# Mutations in a nanobody designed against a BolA family regulator

Target, a BolA family transcriptional regulator from a Planctomycetota bacterium: MMTPQEIDDRVKGVLPDAEVDVVDTRGDAQHWRVVVQSATFEGMSLIEQHKLVMSSLGDEIGKRMHAVEIKTIVRAG

Starting design, a nanobody (VHH) of 122 residues: QVQLQESGGGLVQAGGSLRLSCAASGNTSNILRMGWYRQAPGKEREFVASISRGGSTDYADSVKGRFTISRDNAKNTVYLQMNSLKPEDTAVYYCAVLRPRVGLTLRARLYWGQGTQVTVSS

This is the structural model for those sequences.
């Protein structure tokens, strides 16, 4: 099953500067909330920010991840 | 919301084949992936196969080479061709679709069908 550490590692793989908060919302390792704060998001639209984070997780969404909520926060540099 | 109807389950002897279908209706916009999970009695529901809108497929190791997933985008229907069936494939098979909601946060989750029984006798 997925772990918070694996999710953290994947997100930081595309966003090395990210601060990542991962919650298993139901305790079942299937339903996740992921909050990603990064300066890399500056100048990106919200859709672009979400797509970038999704790209790190996309192959697991609909497999090990049954639900995910992604919130992105632009961190001032 | 989205509604899913599975069909095609049944009883089959080991080595046989079955083809499952799942039709999605209701709110079917923006379905990112469609797929199949299965659950045997007393076990956790496990991933079997999925297919993206663009046709990219993924399979559990236990079914690779035996199962083939496909979809008909015009009908919002996903199929699972199950060949070389084994008694350990016996389970309730659930159709699932991954559908996002975009807003201030991105929310993506699976929506589930009611399941169809597949029983493989030795």
């Amino acid at each position: 099953m997925m772990t918070p550490q694996e999710i953290d590692d994947r997100v930081k793989g595309v966003l090395p500067d990210a601060e990542v908060d991962v919650v298993d919302t139901r305790g079942d390792a299937q339903h996740w909330r992921v909050v990603v704060q990064s300066a890399t998001f500056e100048g990106m639209s919200l859709i672009e920010q979400h797509k970038l984070v999704m790209s790190s997780l996309g192959d697991e969404i609909g497999k090990r991840m049954h639900a995910v909520e992604i919130k992105t926060i632009v961190r001032a540099g | 919301q989205v509604q899913l109807q599975e069909s095609g389950g049944g009883l089959v002897q080991a080595g046989g084949s079955l083809r499952l279908s799942c039709a999605a209706s209701g709110n079917t916009s923006n379905i990112l992936r469609m797929g199949w999970y299965r659950q045997a009695p007393g076990k956790e529901r496990e991933f079997v196969a999925s297919i993206s809108r663009g046709g990219s497929t993924d399979y559990a190791d236990s079914v690779k080479g035996r199962f083939t997933i496909s979809r008909d985008n015009a009908k919002n229907t996903v199929y699972l061709q199950m060949n070389s069936l084994k008694p350990e494939d016996t389970a309730v098979y659930y159709c699932a679709v991954l559908r996002p909601r975009v807003g201030l946060t991105l929310r993506a989750r699976l929506y589930w069908g009611q399941g169809t029984q597949v029983t493989v006798s030795s």

The site comprised a helical face of the target (Leu46, His50, Met54), a loop region from Gly58 to His66, and a strand from Ala67 to Lys71. The nanobody's CDR3 ran alongside that strand, with binder Leu106, Ala108 and Leu110 making backbone hydrogen bonds to target Ile70, Val68 and His66, respectively. Binder Tyr37, Phe47 and Trp112 in the framework, and Asp58 in CDR2, met the loop. Numbering runs sequentially along each chain and follows no antibody scheme.

All structures and changes in binding described here came from computation, not experiment. Each trial mutated the best design so far and was compared with it, and only mutations that raised the ranking were carried forward.

## Trial 1: Leu106 to His

Changing Leu106 to His in CDR3 lowered the predicted affinity. The leucine had rested against target His50, Met54 and Ile70, and the variant could not be placed reliably. A polar ring probably suited this largely hydrophobic patch less well.

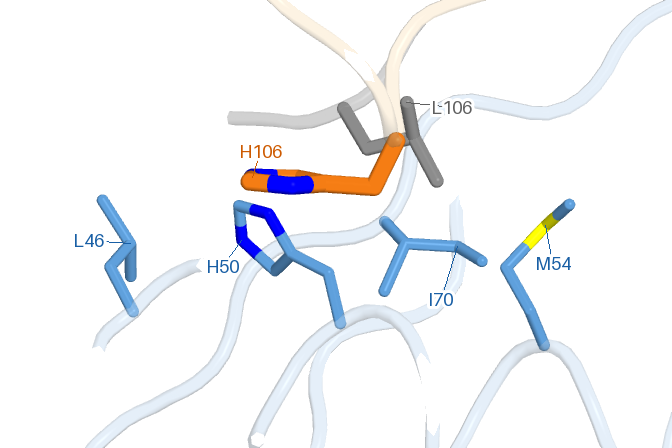
Leu106 to His, overlaid on the earlier pose near target Leu46, His50, Met54 and Ile70, with the old side chain gray, the new one orange and target residues blue. Only one of the repeated predictions is pictured each time, with dashes for its possible hydrogen bonds; a bond that most other predictions lack is treated as absent in the text.

## Trial 2: Leu104 to Phe

The variant with Leu104 to Phe in CDR3 ranked lower. Leu104 had only grazed target Leu46 and His50, yet the phenylalanine left the binding mode uncertain. Such slight contacts did not explain the loss.

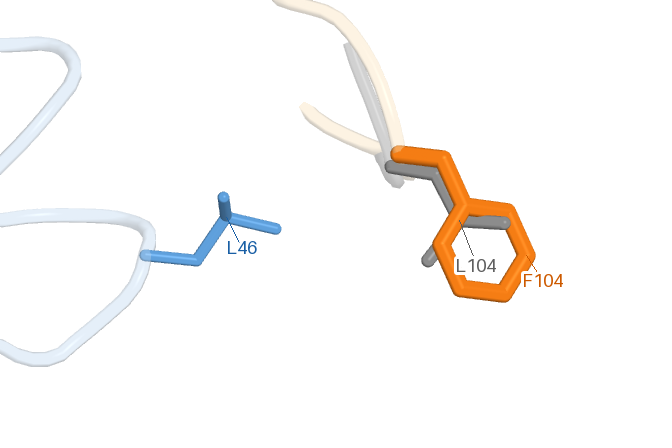
Leu104 to Phe, beside target Leu46.

## Trial 3: Ser50 to Tyr and Leu106 to Gln

Predicted affinity decreased with Ser50 to Tyr in CDR2 and Leu106 to Gln. Ser50 had made no lasting contact, and no dependable complex emerged for the pair. Glutamine, like histidine, brought polarity to the position facing target Met54 and Ile70, although the tyrosine could also have contributed.

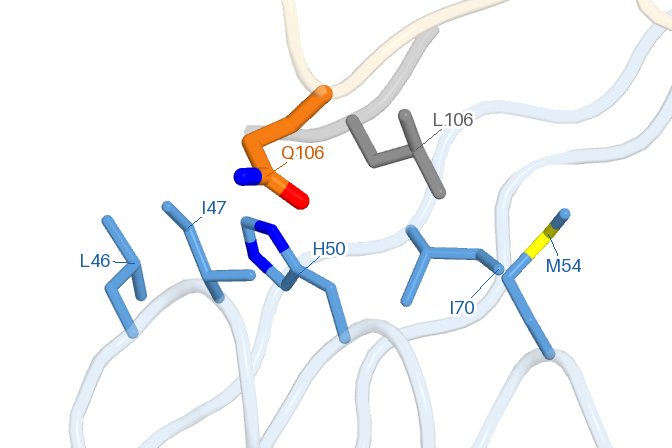
Leu106 to Gln, overlaid on the earlier pose near target His50, Met54 and Ile70.

## Trial 4: Gly103 to Tyr, Arg107 to Ile and Leu110 to Ile

Together, Gly103 to Tyr, Arg107 to Ile and Leu110 to Ile ranked lower. In CDR3, Gly103 had brushed the target helix, Arg107 had formed a salt bridge with target Glu69, and Leu110 had lain against target Gly62 and His66. Isoleucine could not supply that charge pair, but the variant's pose was unresolved and no single cause could be assigned.

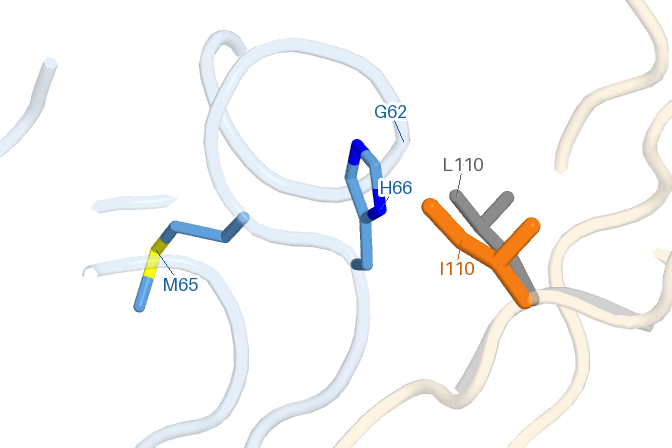
Leu110 to Ile, overlaid on the earlier pose near target Gly62, Met65 and His66.

## Trial 5: Gly103 to Asp, Leu104 to Phe and Arg107 to Gln

Combining Gly103 to Asp, Leu104 to Phe and Arg107 to Gln reduced the predicted affinity. No convincing pose was found. Neutral glutamine could not replace the arginine's salt bridge to target Glu69, but Phe104 had already been unfavorable alone, so the charge was not necessarily responsible.

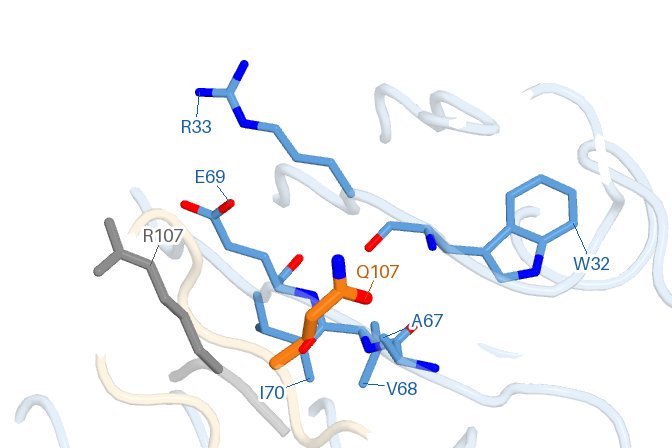
Arg107 to Gln, overlaid on the earlier pose near target Ala67, Val68, Glu69 and Ile70.

## Trial 6: Thr105 to Gly and Ala108 to Met

A lower ranking followed Thr105 to Gly and Ala108 to Met in CDR3. Thr105 had touched target Lys71, and Ala108 had paired with the backbone of target Val68. The variant had no trustworthy pose. Glycine may have loosened this strand-like stretch, or methionine may have fitted poorly.

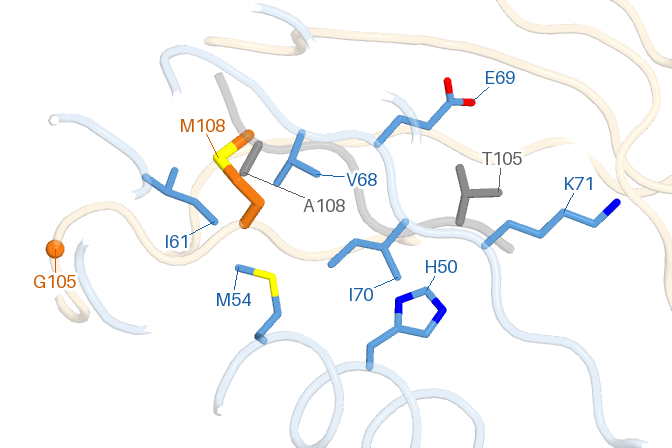
Ala108 to Met and Thr105 to Gly, near target Met54, Ile61, Val68 and Lys71.

## Trial 7: Arg33 to Lys

Arg33 to Lys in CDR1 greatly increased the predicted affinity and gave the new best design so far. The arginine had scarcely reached target Ile61, whereas the lysine hydrogen-bonded to its backbone, and binder Leu98 gained a contact with target Gly62. Both side chains are positive, so the advantage probably lay in a compact amino group fitting the loop better than a broad guanidinium.

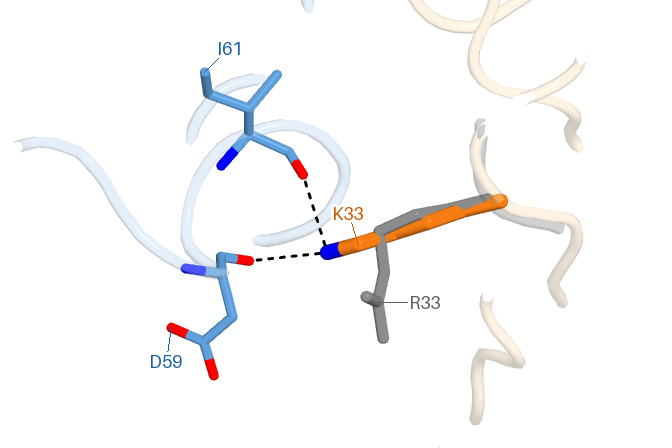
Arg33 to Lys, beside target Asp59 and Ile61.

## Trial 8: Leu110 to Ile

On its own, Leu110 to Ile ranked much lower. Isoleucine kept the packing against target Gly62 and His66 and the backbone bond to His66. Elsewhere, binder Lys33 gained a hydrogen bond to the target Gly58 backbone, while binder Leu98 lost touch with Gly62. These shifts hardly accounted for so large a drop, though branching next to the backbone may have worsened the fit.

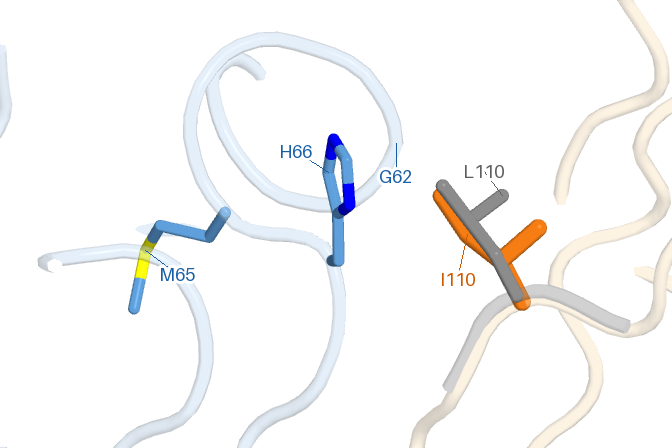
Leu110 to Ile, beside target Gly62, Met65 and His66.

## Trial 9: Lys33 to Ile

Predicted affinity fell sharply with Lys33 to Ile. The variant could not be docked with confidence. A hydrocarbon side chain cannot donate the hydrogen bond that lysine had made to target Ile61, which suggested that this polar link mattered.

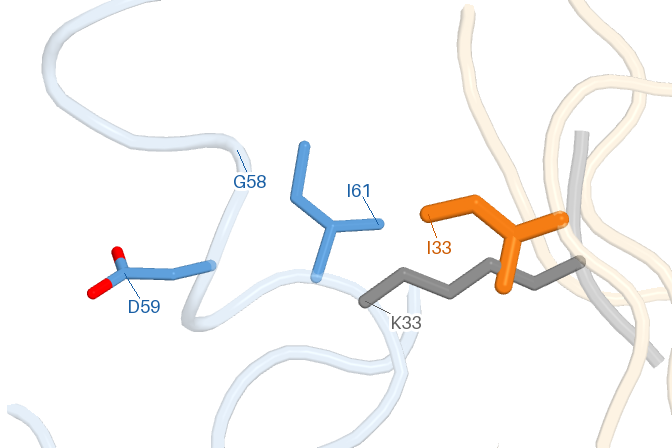
Lys33 to Ile, beside target Gly58, Asp59 and Ile61.

## Trial 10: Ala108 to Leu and Leu110 to Ser

The pair Ala108 to Leu and Leu110 to Ser ranked far lower. Both positions had bonded to the target backbone, and the new pose was indeterminate. Serine was probably too small and polar to cover target Gly62 and His66, but its effect could not be separated from that of Leu108.

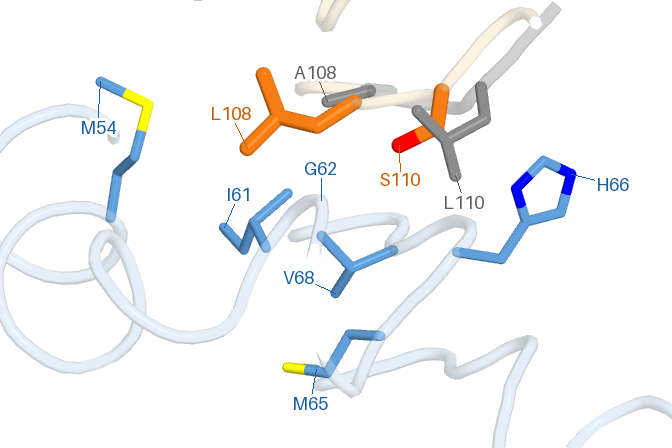
Ala108 to Leu and Leu110 to Ser, near target Met54, Ile61, Gly62, His66 and Val68.

## Trial 11: Gly103 to Asp, Thr105 to Tyr and Arg107 to Asn

Gly103 to Asp, Thr105 to Tyr and Arg107 to Asn caused a large decrease in predicted affinity. No reliable complex was obtained. The set added a negative charge near the target helix, placed a bulky ring where threonine had met target Lys71, and removed the positive partner of target Glu69. Any of these could have contributed.

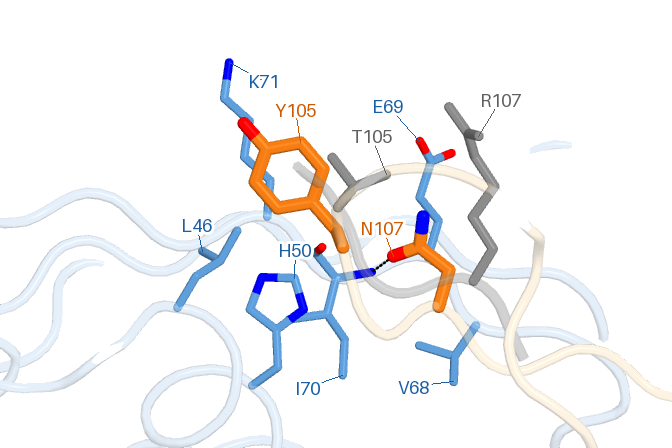
Thr105 to Tyr and Arg107 to Asn, near target His50, Glu69, Ile70 and Lys71.

## Trial 12: Val102 to Tyr and Thr105 to Ser

With Val102 to Tyr and Thr105 to Ser, both in CDR3, the design ranked higher and became the best design so far. Position 102 made no persistent target contact before or after. Ser105 traded the threonine's contact with target Lys71 for packing and a hydrogen bond with target Glu69. A small hydroxyl donor beside a carboxylate was a plausible source of the gain, but neither mutation was tested alone.

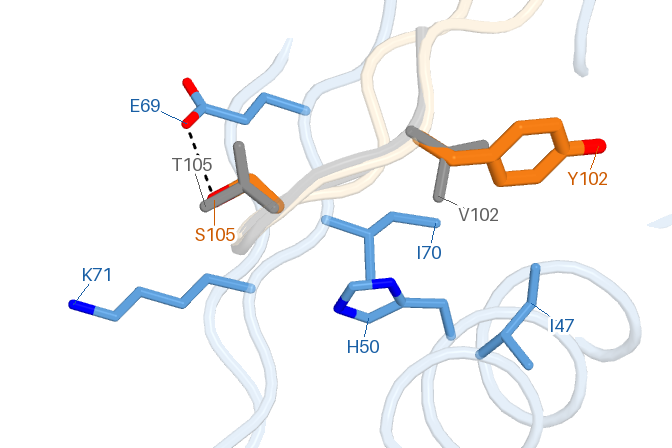
Thr105 to Ser and Val102 to Tyr, near target Ile47, His50, Glu69 and Lys71.

## Trial 13: Lys33 to Leu, Gly103 to His and Arg109 to Lys

The combination of Lys33 to Leu, Gly103 to His and Arg109 to Lys ranked much lower. Lys33 had by now been hydrogen-bonding to the backbones of target Asp59 and Ile61, and Arg109 in CDR3 had leaned on target Ala67. The variant's placement was uncertain. Losing the lysine was a likely cause, given the result with isoleucine, though the other mutations may have added to it.

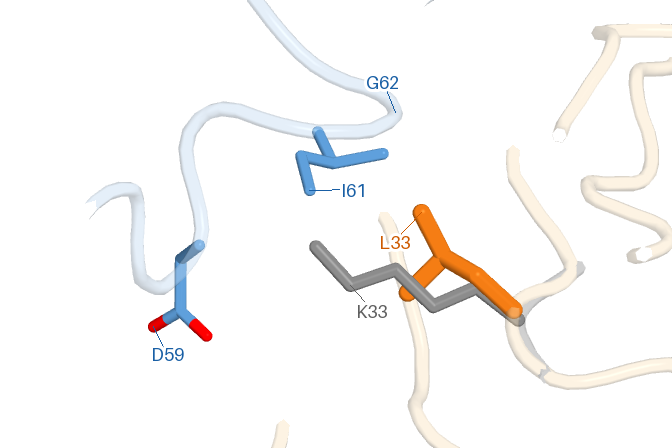
Lys33 to Leu, overlaid on the earlier pose near target Asp59, Ile61 and Gly62.

## Trial 14: Ala108 to Val and Leu110 to Phe

Predicted affinity dropped steeply with Ala108 to Val and Leu110 to Phe. Val108 kept its backbone bond and added packing against target Ile61 and Val68, and binder Tyr102 reached target Lys51. Phe110 still covered target Gly62 and His66 but lacked the backbone bond to His66. Binder Lys33 and Tyr37 lost their hydrogen bonds to target Ile61 and Lys63, respectively, and binder Phe47 parted from Lys63. The larger ring may have pushed the target loop away, outweighing the added packing.

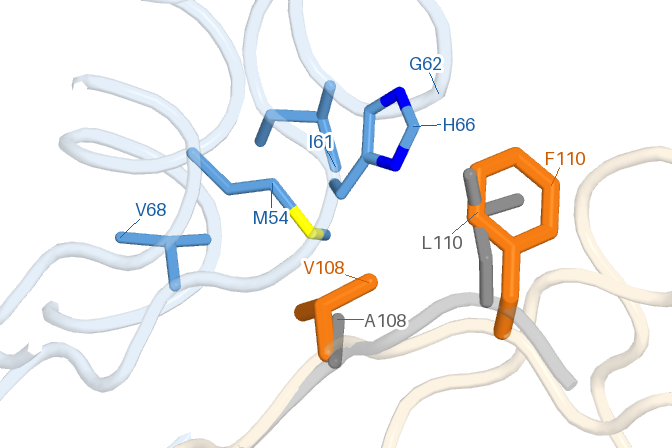
Ala108 to Val and Leu110 to Phe, near target Ile61, Gly62, His66 and Val68.

## Trial 15: Tyr102 to Phe, Gly103 to Asp and Leu106 to Arg

Tyr102 to Phe, Gly103 to Asp and Leu106 to Arg together ranked far lower. No credible pose remained. Tyr102 and Gly103 had made little or no contact, so suspicion fell mainly on the charge introduced against target His50, Met54 and Ile70, consistent with the earlier polar replacements of Leu106.

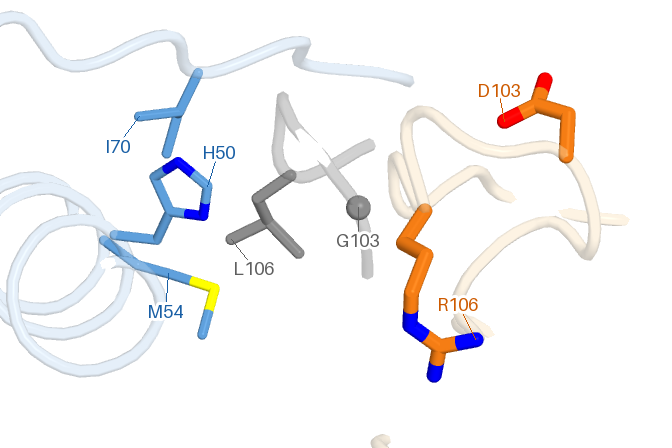
Leu106 to Arg and Gly103 to Asp, overlaid on the earlier pose near target His50, Met54 and Ile70.

## Trial 16: Lys33 to Val and Arg107 to Asn

A large loss of predicted affinity accompanied Lys33 to Val and Arg107 to Asn. The complex was no longer well defined. The pair removed both the amino group bonded to the target loop and the positive charge facing target Glu69, and their shares of the loss were unknown.

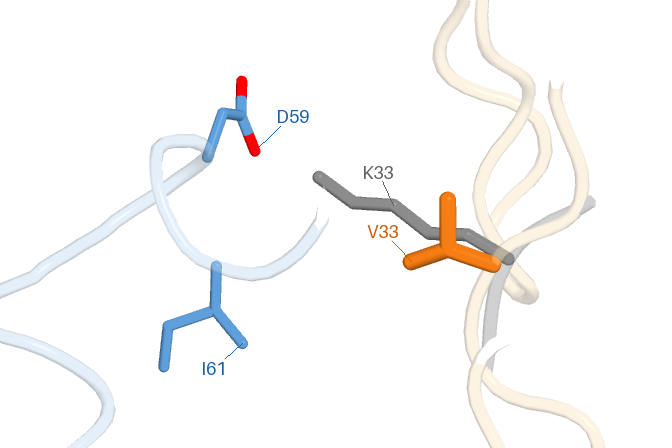
Lys33 to Val, overlaid on the earlier pose near target Asp59 and Ile61.

## Trial 17: Asp58 to Leu, Pro100 to Ala and Ala108 to Leu

Predicted affinity increased with Asp58 to Leu, Pro100 to Ala and Ala108 to Leu, and all three were retained. Binder Asp58 had formed a salt bridge with target Lys63 but also sat near the like charge of target Asp59. Leu58 packed against both, and binder Lys33 gained a salt bridge with Asp59. Leu108 kept its backbone bond and nestled against target Met54, Ile61 and Val68. Position 100 in CDR3 remained without steady contact, and binder Leu98 lost its contact with target Gly62.

Relief of charge repulsion and fuller hydrophobic packing were both plausible causes, but neither was isolated. The result also pointed to Ser110 as the likelier liability in trial 10.

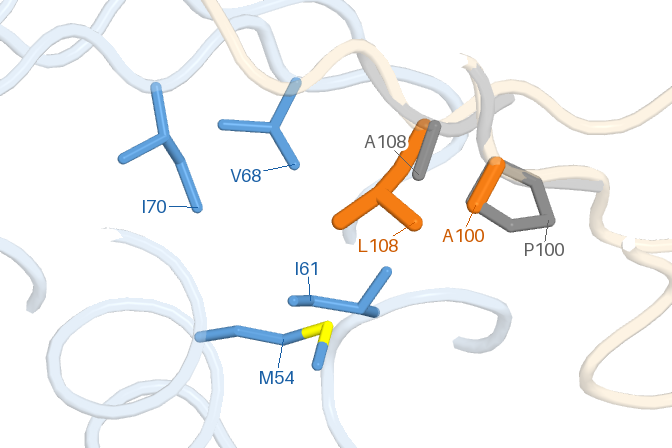
Ala108 to Leu and Pro100 to Ala, with target Met54, Ile61, Val68 and Ile70.

## Trial 18: Ser105 to Asn and Leu108 to Pro

The variant carrying Ser105 to Asn and Leu108 to Pro ranked much lower. It yielded no dependable pose. Proline lacks a backbone amide hydrogen and probably disrupted the pairing with target Val68, besides offering less reach toward target Met54 and Ile61. Asparagine may also have disturbed the hydrogen bond that serine had made to target Glu69.

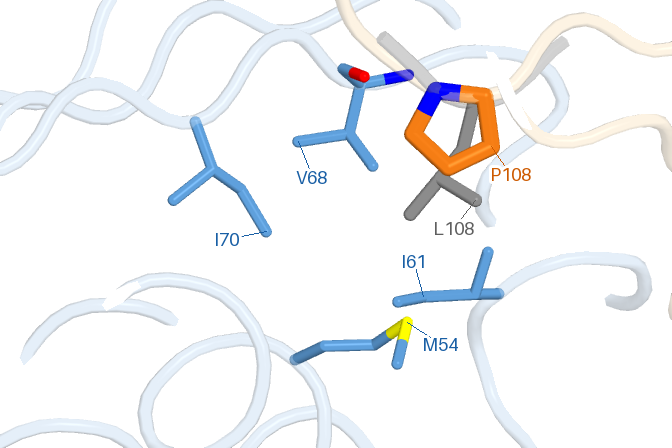
Leu108 to Pro, overlaid on the earlier pose near target Met54, Ile61, Val68 and Ile70.

## The final design

The best design overall came from trial 17 and carried Arg33 to Lys, Asp58 to Leu, Pro100 to Ala, Val102 to Tyr, Thr105 to Ser and Ala108 to Leu. It ranked far higher than the start, and its interface was predicted with confidence.

Final sequence: QVQLQESGGGLVQAGGSLRLSCAASGNTSNILKMGWYRQAPGKEREFVASISRGGSTLYADSVKGRFTISRDNAKNTVYLQMNSLKPEDTAVYYCAVLRARYGLSLRLRLYWGQGTQVTVSS

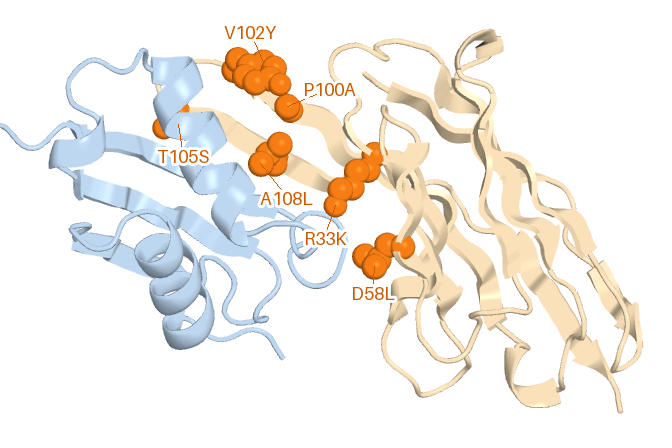
The final complex, with the target pale blue, the binder pale orange and side chains differing from the start as orange spheres.

## What this target wants from a binder

The predictions favored a CDR3 bonded along the target backbone at His66, Val68 and Ile70, with leucines at binder positions 106, 108 and 110 covering the adjoining surface. The evidence was most direct at 106 and 110, where single replacements ranked lower. Target Glu69 was met by binder Ser105 and Arg107, although neither position was varied alone.

At the target loop, the clearest preference was for binder Lys33, which bonded to the Ile61 backbone and paired with Asp59. The favored design also placed a neutral leucine at binder position 58 and kept framework Tyr37, Phe47 and Trp112 against the target loop from Gly62 to His66.

The predictions disfavored aliphatic residues at binder position 33, polar or charged residues at 106, phenylalanine at 104 and even the closely related isoleucine at 110. Variants that replaced Gly103 or Arg107, or put proline at 108, also ranked lower, though always alongside other mutations.